# Editing a nanobody against an Aureispira peroxiredoxin

Target, a thioredoxin-dependent peroxiredoxin from Aureispira (possibly a single domain): MEIGDQLPAFSLRNQNNELITSQDWIGSPVVIYFYPSDYTRICTAQACSFRNRFNDFESLDVRIIGISHNSVASHRKFATEYQLPFDILSDEKDEVRQLFAVPKGVFGLLSGRVTYIFDAKGKLIKHYQADFKAKEHIVKALDVVKTLI

Starting binder, a nanobody (VHH): QVQLVESGGGLVQAGGSLKVSCAASGRTFSLPAMAWFRQAPGKEREFVSGIRLSGRTEYADSVKGRFTISRDNTKNTVSLQMDSLKPEDTAVYYCAATQTYRGRRDLRGKYDYWGQGTQVTVSS

Predicted structure:
């Protein structure tokens, strides 16, 4: 995806098995982060960092969405254990990851870790890839969304 | 495990005011949405008011202009100031909270956690 691209239309189930539709996000900025898998050290640190700064995103009316290939059941356990206040969407077939053309990780060995920031009109305004820098994804996202005030 | 404890219920005369409060415990992080529901004897539980962490609010039409919801994100508390009370407002008032947003941030929707309720009785 390139800067200025439109938020793709898709639907996935969250950790409560509720169908979540991307078109419902239009009207507010959204931070969508793709991560490789639940419960790994870096994925857990990233999710907890988004949770720890959740109030900052909420005060700016910014939605946070996580996406991984894990099942709804795995997401439910993960979100419950770490008290995640945002939806984590199950992309078991990697269909939405492919729809975003999410880059592969280092040397093509990992599902890439990429954060996309869309404005309230659904236009991509920033993306950030770092496979091993969990907290930097939150810092970069906050820096960008603060410019939308 | 989040626990919600209501307080401030009681008996009040019609036209009077009452404030109910709810404290969340067992969680160190702010809850995305908190709400008040009520249930009168023989009726279904109904939405009264909700508030997001952002401060955005919704009200049932029957209480709009008379009730004011507020929250303290630092203390994880939500309050409902009820003014111009009517006998029809007599109910058990339940605090509710959700651990996650449900895609649309719908305050009238499903909530994960519920308090035990506090009785509000409005006499004529």

The target site includes a helical stretch bearing Phe54 and Glu58, nearby Asp61 and Arg63, and a loop from Gln83 to Asp87. Residues are numbered sequentially along each chain, without an antibody scheme. All structures and binding effects were evaluated in silico, not measured. Each mutant is built from and compared with the template, the best design so far.

## 1. Gly103Asp and Arg105Tyr

Would these CDR3 edits be a gain or a loss for predicted binding?

Result: A large loss. In the template, the Gly103 backbone hydrogen-bonds to target Arg63 and Asp87, while Arg105 forms salt bridges with target Glu58 and Asp61. The mutant cannot be placed reliably. Removing a positive charge and adding a negative one may suit this acidic patch poorly.

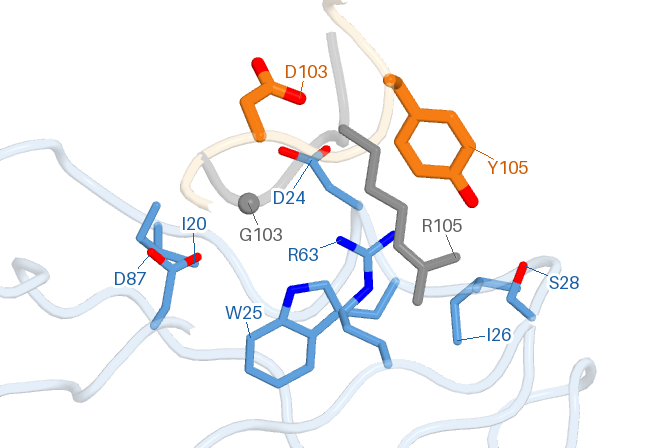
Gly103Asp and Arg105Tyr laid onto the template's pose near target Arg63 and Asp87, with old side chains gray, new ones orange and target residues blue. Throughout, dashed lines are the polar contacts of just the one model drawn; the description keeps to bonds found in a majority of the models.

## 2. Gln99Val and Thr100Ile

Should this CDR3 mutant be expected to bind worse than the template?

Result: No, it should bind better. Val99 gives up glutamine's hydrogen bond to the target's Ala79 backbone and only grazes Leu84 and Pro85. Thr100 rested on target Pro85, whereas Ile100 lies against Gln15 and Phe86, plausibly burying more nonpolar surface. Elsewhere, binder Thr28 gains a hydrogen bond to Gln83, and Arg52 and Ser54 replace some lost contacts with Glu58. Both edits enter the template.

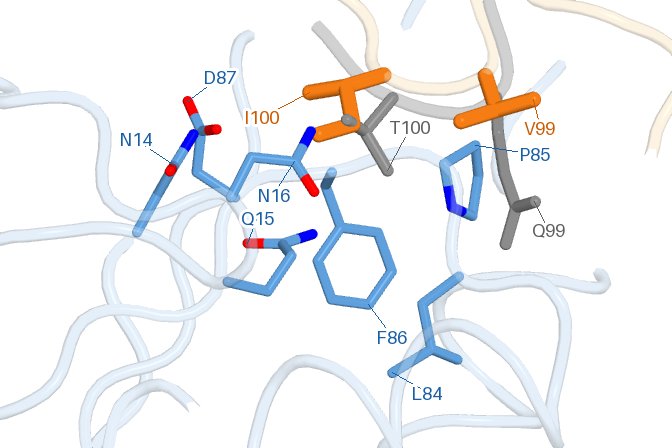
Gln99Val and Thr100Ile with target Gln15, Leu84, Pro85 and Phe86.

## 3. Arg27Val and Arg52Asn

Is this mutant predicted to bind better, worse or the same?

Result: Much worse. In CDR1, Arg27 lies against target Gln83 and hydrogen-bonds to its backbone. In CDR2, Arg52 forms salt bridges with target Glu58 and Asp61. The mutant has no dependable modelled position, perhaps because the shorter, neutral replacements offer neither arginine's reach nor its charge.

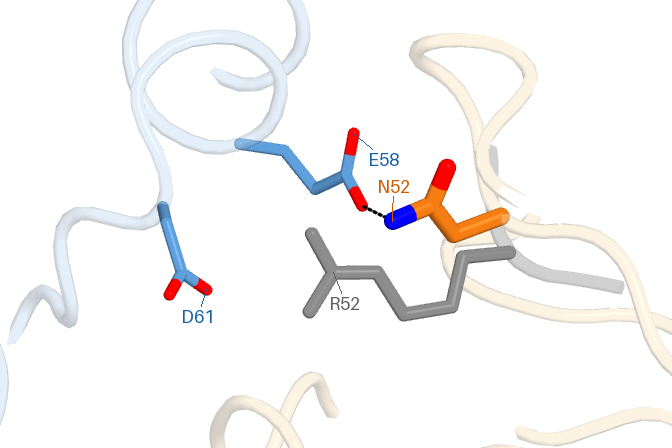
Arg52Asn with target Glu58 and Asp61.

## 4. Ser30Gly, Arg56Lys and Tyr101Trp

How do these edits, one per CDR, look for binding?

Result: Promising: predicted binding improves. Position 30 makes no lasting contact either way. Arg56 only brushed target Asp61, but Lys56 forms a salt bridge with it and hydrogen-bonds to the Ser59 backbone. Trp101 keeps tyrosine's contacts with target Phe54, Glu58 and Pro85, using a broader ring. Binder Arg104 also gains contacts with Ser28 and Asp61. Credit cannot be divided, and all three edits are kept.

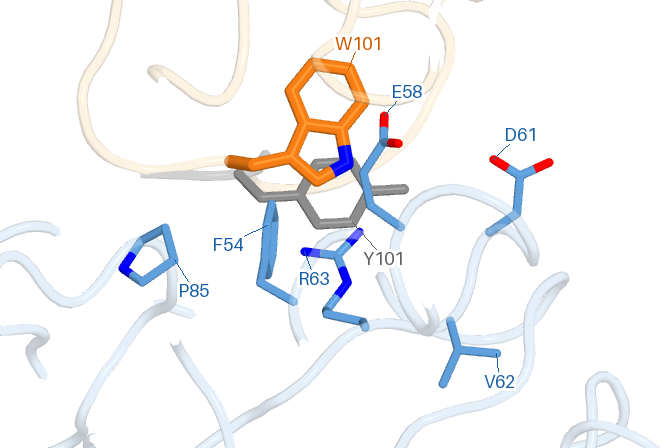
Tyr101Trp with target Phe54, Glu58 and Pro85.

## 5. Gly103Asp

How does this CDR3 edit alone change predicted affinity?

Result: It probably lowers it. Like glycine, Asp103 hardly meets target Arg63, and no salt bridge forms. Its binder neighbours lose contacts: Trp101 with Glu58, Arg102 with Asp87, and Arg104 with Ser28. The loop may need glycine's small size or backbone freedom here.

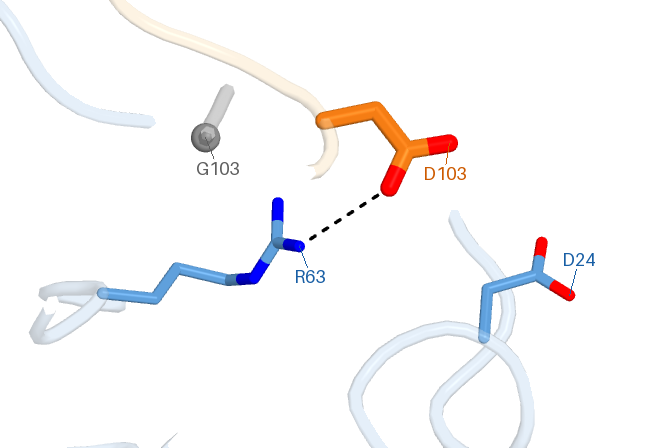
Gly103Asp with target Asp24 and Arg63.

## 6. Gly103Arg and Arg104Asn

Would this CDR3 pair be a predicted gain or loss?

Result: A large loss. Arg103 reaches target Ser28 and Asp61, which Arg104 previously contacted, while Asn104 merely skims Arg63. Binder Leu53 and Trp101 both come off target Phe54, and Arg102 loses its backbone hydrogen bond to Arg63. Shifting the arginine along seems to unsettle the wider interface.

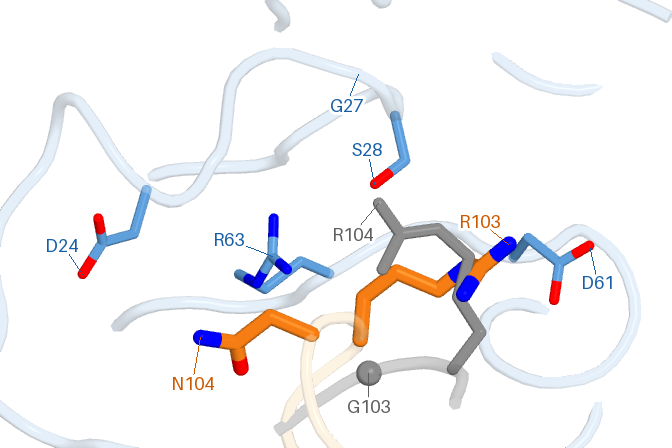
Gly103Arg and Arg104Asn with target Ser28, Asp61 and Arg63.

## 7. Arg104Pro

Should this CDR3 mutant bind worse than the template in the model?

Result: No, it should bind better. Arginine's hydrogen bond to target Ser28 goes, but proline sits against both Ser28 and Asp61, and binder Ile100 now also reaches Asp87. Proline's ring restricts the backbone and may hold the loop in a shape that fits. Pro104 joins the template.

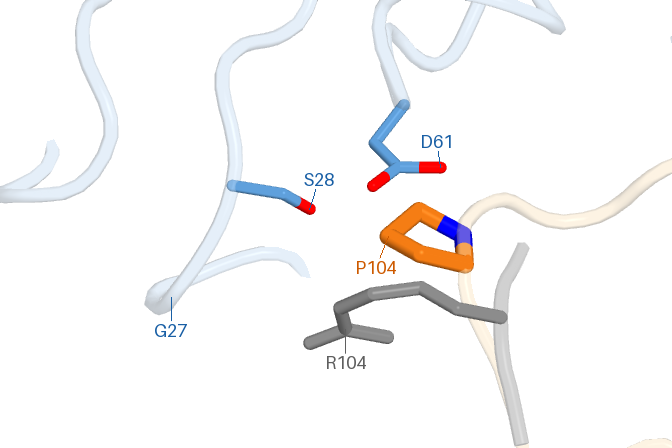
Arg104Pro with target Gly27, Ser28 and Asp61.

## 8. Ala33Val and Arg102Lys

Is computed binding better, worse or the same with these edits?

Result: Better. Position 33 in CDR1 has no persistent target contact before or after. In CDR3, Lys102 preserves arginine's salt bridges to target Glu18 and Asp87 and its backbone hydrogen bond to Arg63, and additionally nestles against Asp87. The slimmer side chain may fit better, though Val33 could help indirectly. Both carry forward.

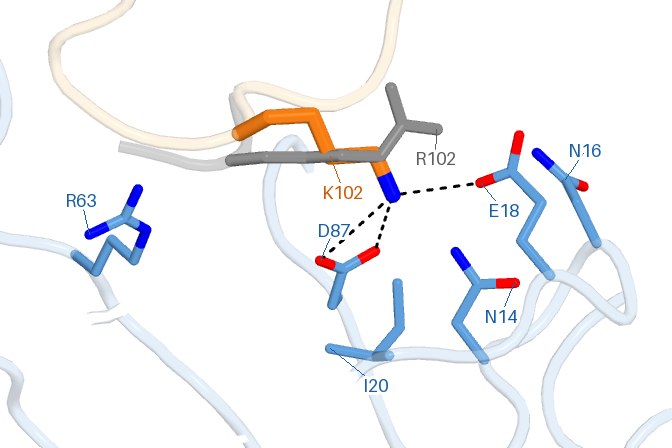
Arg102Lys with target Glu18, Arg63 and Asp87.

## 9. Phe29Leu, Arg52Met and Pro104Ser

How do these edits, one per CDR, look for binding?

Result: Poor; predicted binding deteriorates. Leu29 retains phenylalanine's contacts with target Arg51 and Gln83. Met52 still touches target Glu58 but loses the hydrogen bond to it and both salt bridges. Ser104 trades proline's packing for hydrogen bonds to Asp61, and binder Asp112 comes near the like-charged Glu18. The lost salt bridges are a plausible cause, though no edit is isolated.

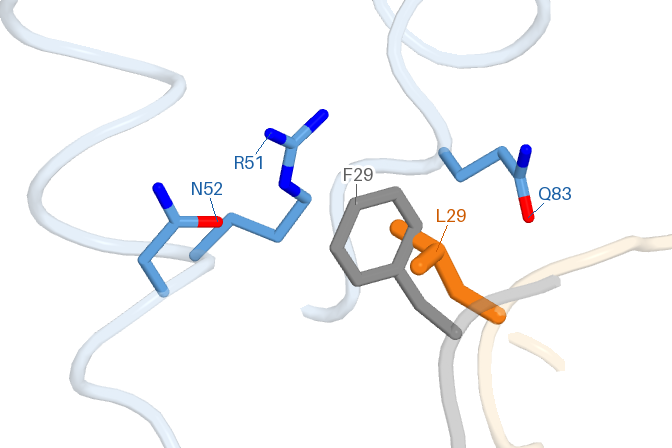
Phe29Leu with target Arg51, Asn52 and Gln83.

## 10. Pro32Arg and Pro104Met

How does replacing these prolines change predicted affinity?

Result: It probably lowers it sharply. In the template, Pro32 of CDR1 rests on target Phe54, and Pro104 on Ser28 and Asp61. No trustworthy pose emerges for the mutant. Long, flexible replacements may crowd these spots or loosen the loops.

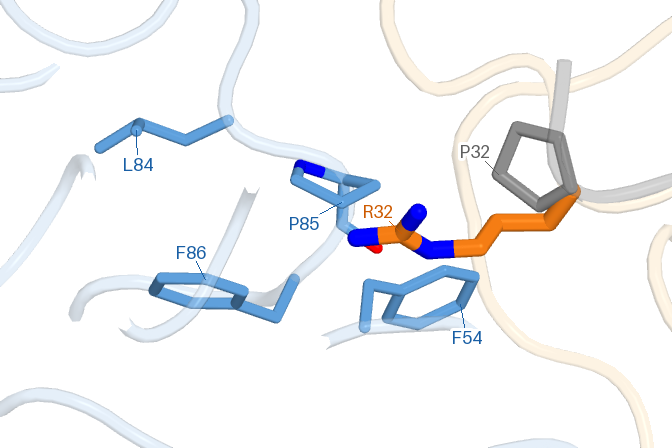
Pro32Arg laid onto the template's pose near target Phe54, Leu84 and Pro85.

## 11. Ser54Asn

Would this CDR2 edit be a gain or a loss for modelled binding?

Result: Neither one. Asn54 keeps the backbone hydrogen bond to target Glu58 and the contact with Ser59. It replaces serine's side-chain hydrogen bond to Glu58 with packing, apparently an even trade. The template keeps serine.

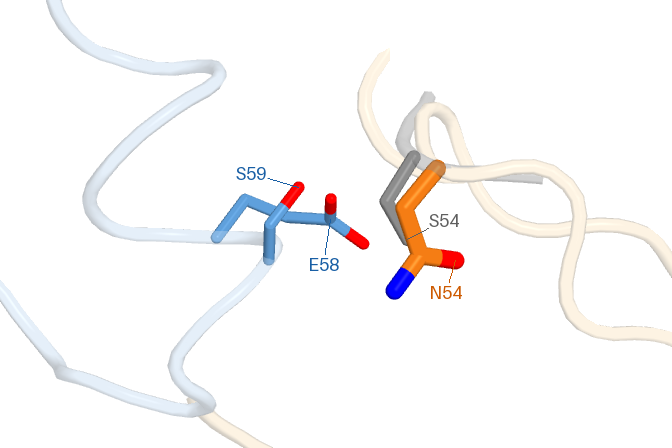
Ser54Asn with target Glu58 and Ser59.

## 12. Val99Ile and Lys102Phe

Should this CDR3 mutant be expected to bind worse than the template?

Result: Yes, worse. Ile99, like valine, only grazes target Leu84 and Pro85. Phe102 keeps the backbone hydrogen bond to Arg63 but, being uncharged, loses the salt bridges to Glu18 and Asp87. Binder Lys110 pairs with Glu18 and Pro104 meets Arg63, apparently without compensating.

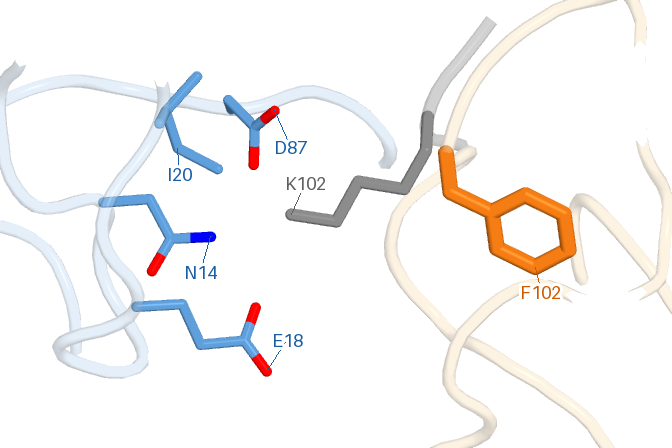
Lys102Phe with target Glu18, Ile20 and Asp87.

## 13. Arg52Ile and Gly103Val

Is this mutant predicted to bind better, worse or the same?

Result: Much worse. Ile52 touches target Glu58 but cannot form arginine's salt bridges. Val103 makes more contact than glycine, lying against Asp61 and Arg63 and hydrogen-bonding to the latter through its backbone. However, binder Lys102 loses its own bond to Arg63 and its packing on Asp87, and Leu53 leaves Asn55. New contacts at 103 seem to come at a neighbour's expense.

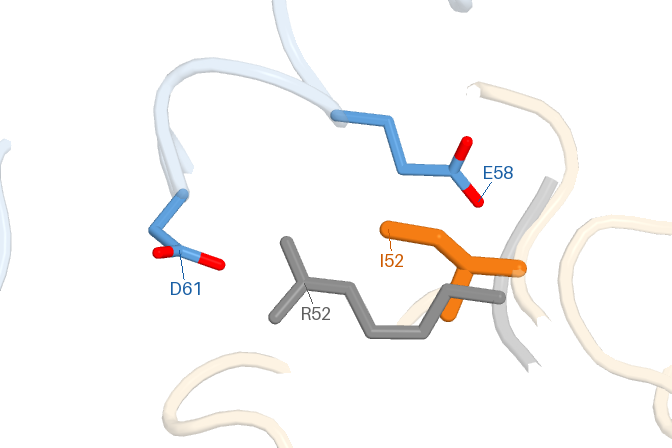
Arg52Ile with target Glu58 and Asp61.

## 14. Val99Leu and Lys102Arg

How does this CDR3 pair look for binding?

Result: Poor; computed binding weakens. Leu99 stays at the fringe of target Leu84 and Pro85. Arg102 holds on to Glu18 and Arg63 but loses both the salt bridge and the packing with Asp87. This fits a preference for lysine, although arginine did reach Asp87 in an earlier template and Leu99 may contribute.

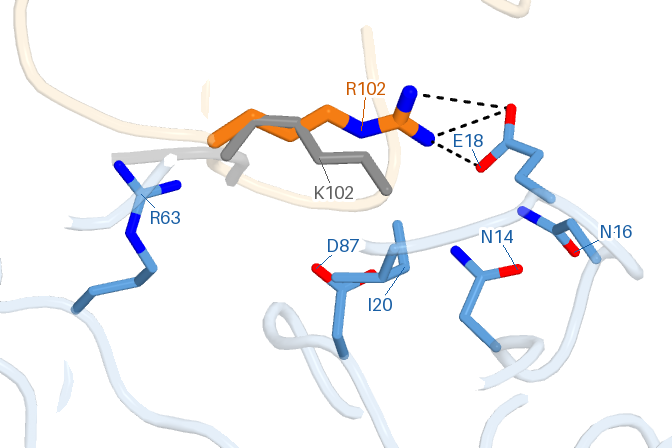
Lys102Arg with target Glu18, Arg63 and Asp87.

## 15. Ser54Gly and Ile100Tyr

How do these edits change predicted affinity?

Result: They probably lower it greatly. Gly54 in CDR2 keeps only its backbone hydrogen bond to target Glu58. In CDR3, Tyr100 lies against Asn16 and Pro85 instead of isoleucine's partners Gln15, Phe86 and Asp87, and binder Lys102 loses Asp87 too. The ring may be too bulky for isoleucine's niche.

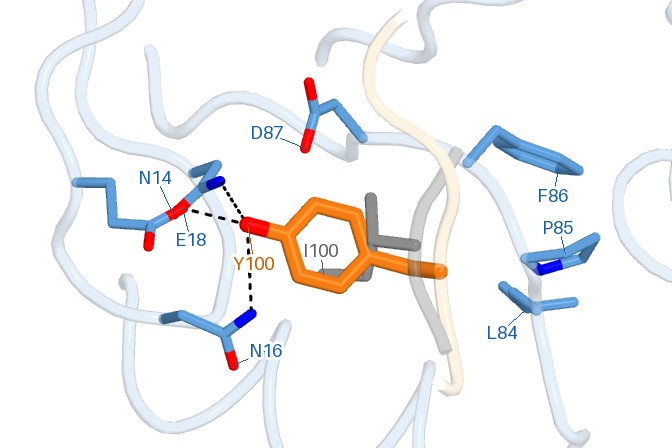
Ile100Tyr with target Asn16, Pro85, Phe86 and Asp87.

## 16. Leu53Ala and Pro104Phe

Would these edits be a predicted gain or loss?

Result: A large loss. Leu53 in CDR2 covers target Phe54 and Asn55, which alanine scarcely reaches. Phe104 leaves Ser28 and only brushes Asp61. Binder Lys56 settles against Ser59, but this seems small compensation for losing two close fits.

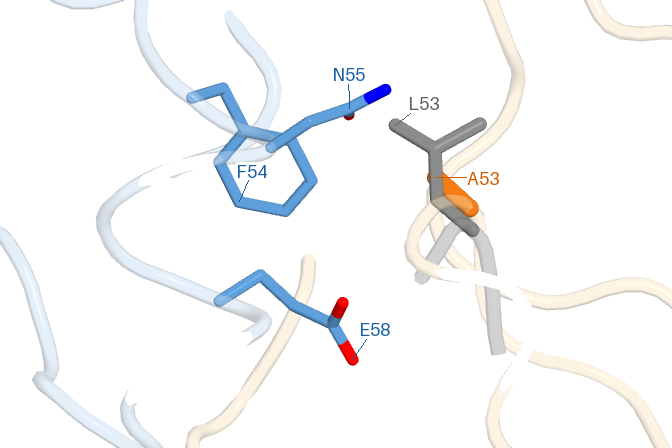
Leu53Ala with target Phe54, Asn55 and Glu58.

## What does this target want from a binder?

The best design overall is mutant 8: QVQLVESGGGLVQAGGSLKVSCAASGRTFGLPVMAWFRQAPGKEREFVSGIRLSGKTEYADSVKGRFTISRDNTKNTVSLQMDSLKPEDTAVYYCAATVIWKGPRDLRGKYDYWGQGTQVTVSS

It carries Ser30Gly, Ala33Val, Arg56Lys, Gln99Val, Thr100Ile, Tyr101Trp, Arg102Lys and Arg104Pro. Its interface is modelled with confidence, and it is predicted to bind far better than the starting nanobody.

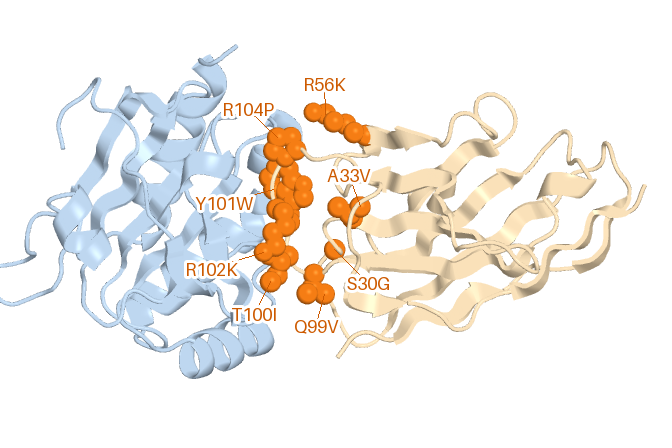
The final complex, with the target pale blue, the binder pale orange and side chains that differ from the start as orange spheres.

The predictions favor positive side chains facing the target's acids: binder Arg52 at Glu58 and Asp61, Lys56 at Asp61, and Lys102 between Glu18 and Asp87. They also favor fitted nonpolar groups, with binder Pro32, Leu53 and Trp101 on target Phe54, and Ile100 against Gln15, Phe86 and Asp87. Binder Arg27, Thr28 and Phe29 hold target Gln83, while position 54 accepts serine or asparagine beside Glu58.

In CDR3, the predictions favor glycine at 103 and proline at 104, each supported by a single-edit comparison. Other preferences are less certain because edits came together. On that evidence, avoid neutral residues at 52 or 102, a bulky ring at 100, a shortened side chain at 53, and any side chain at 103.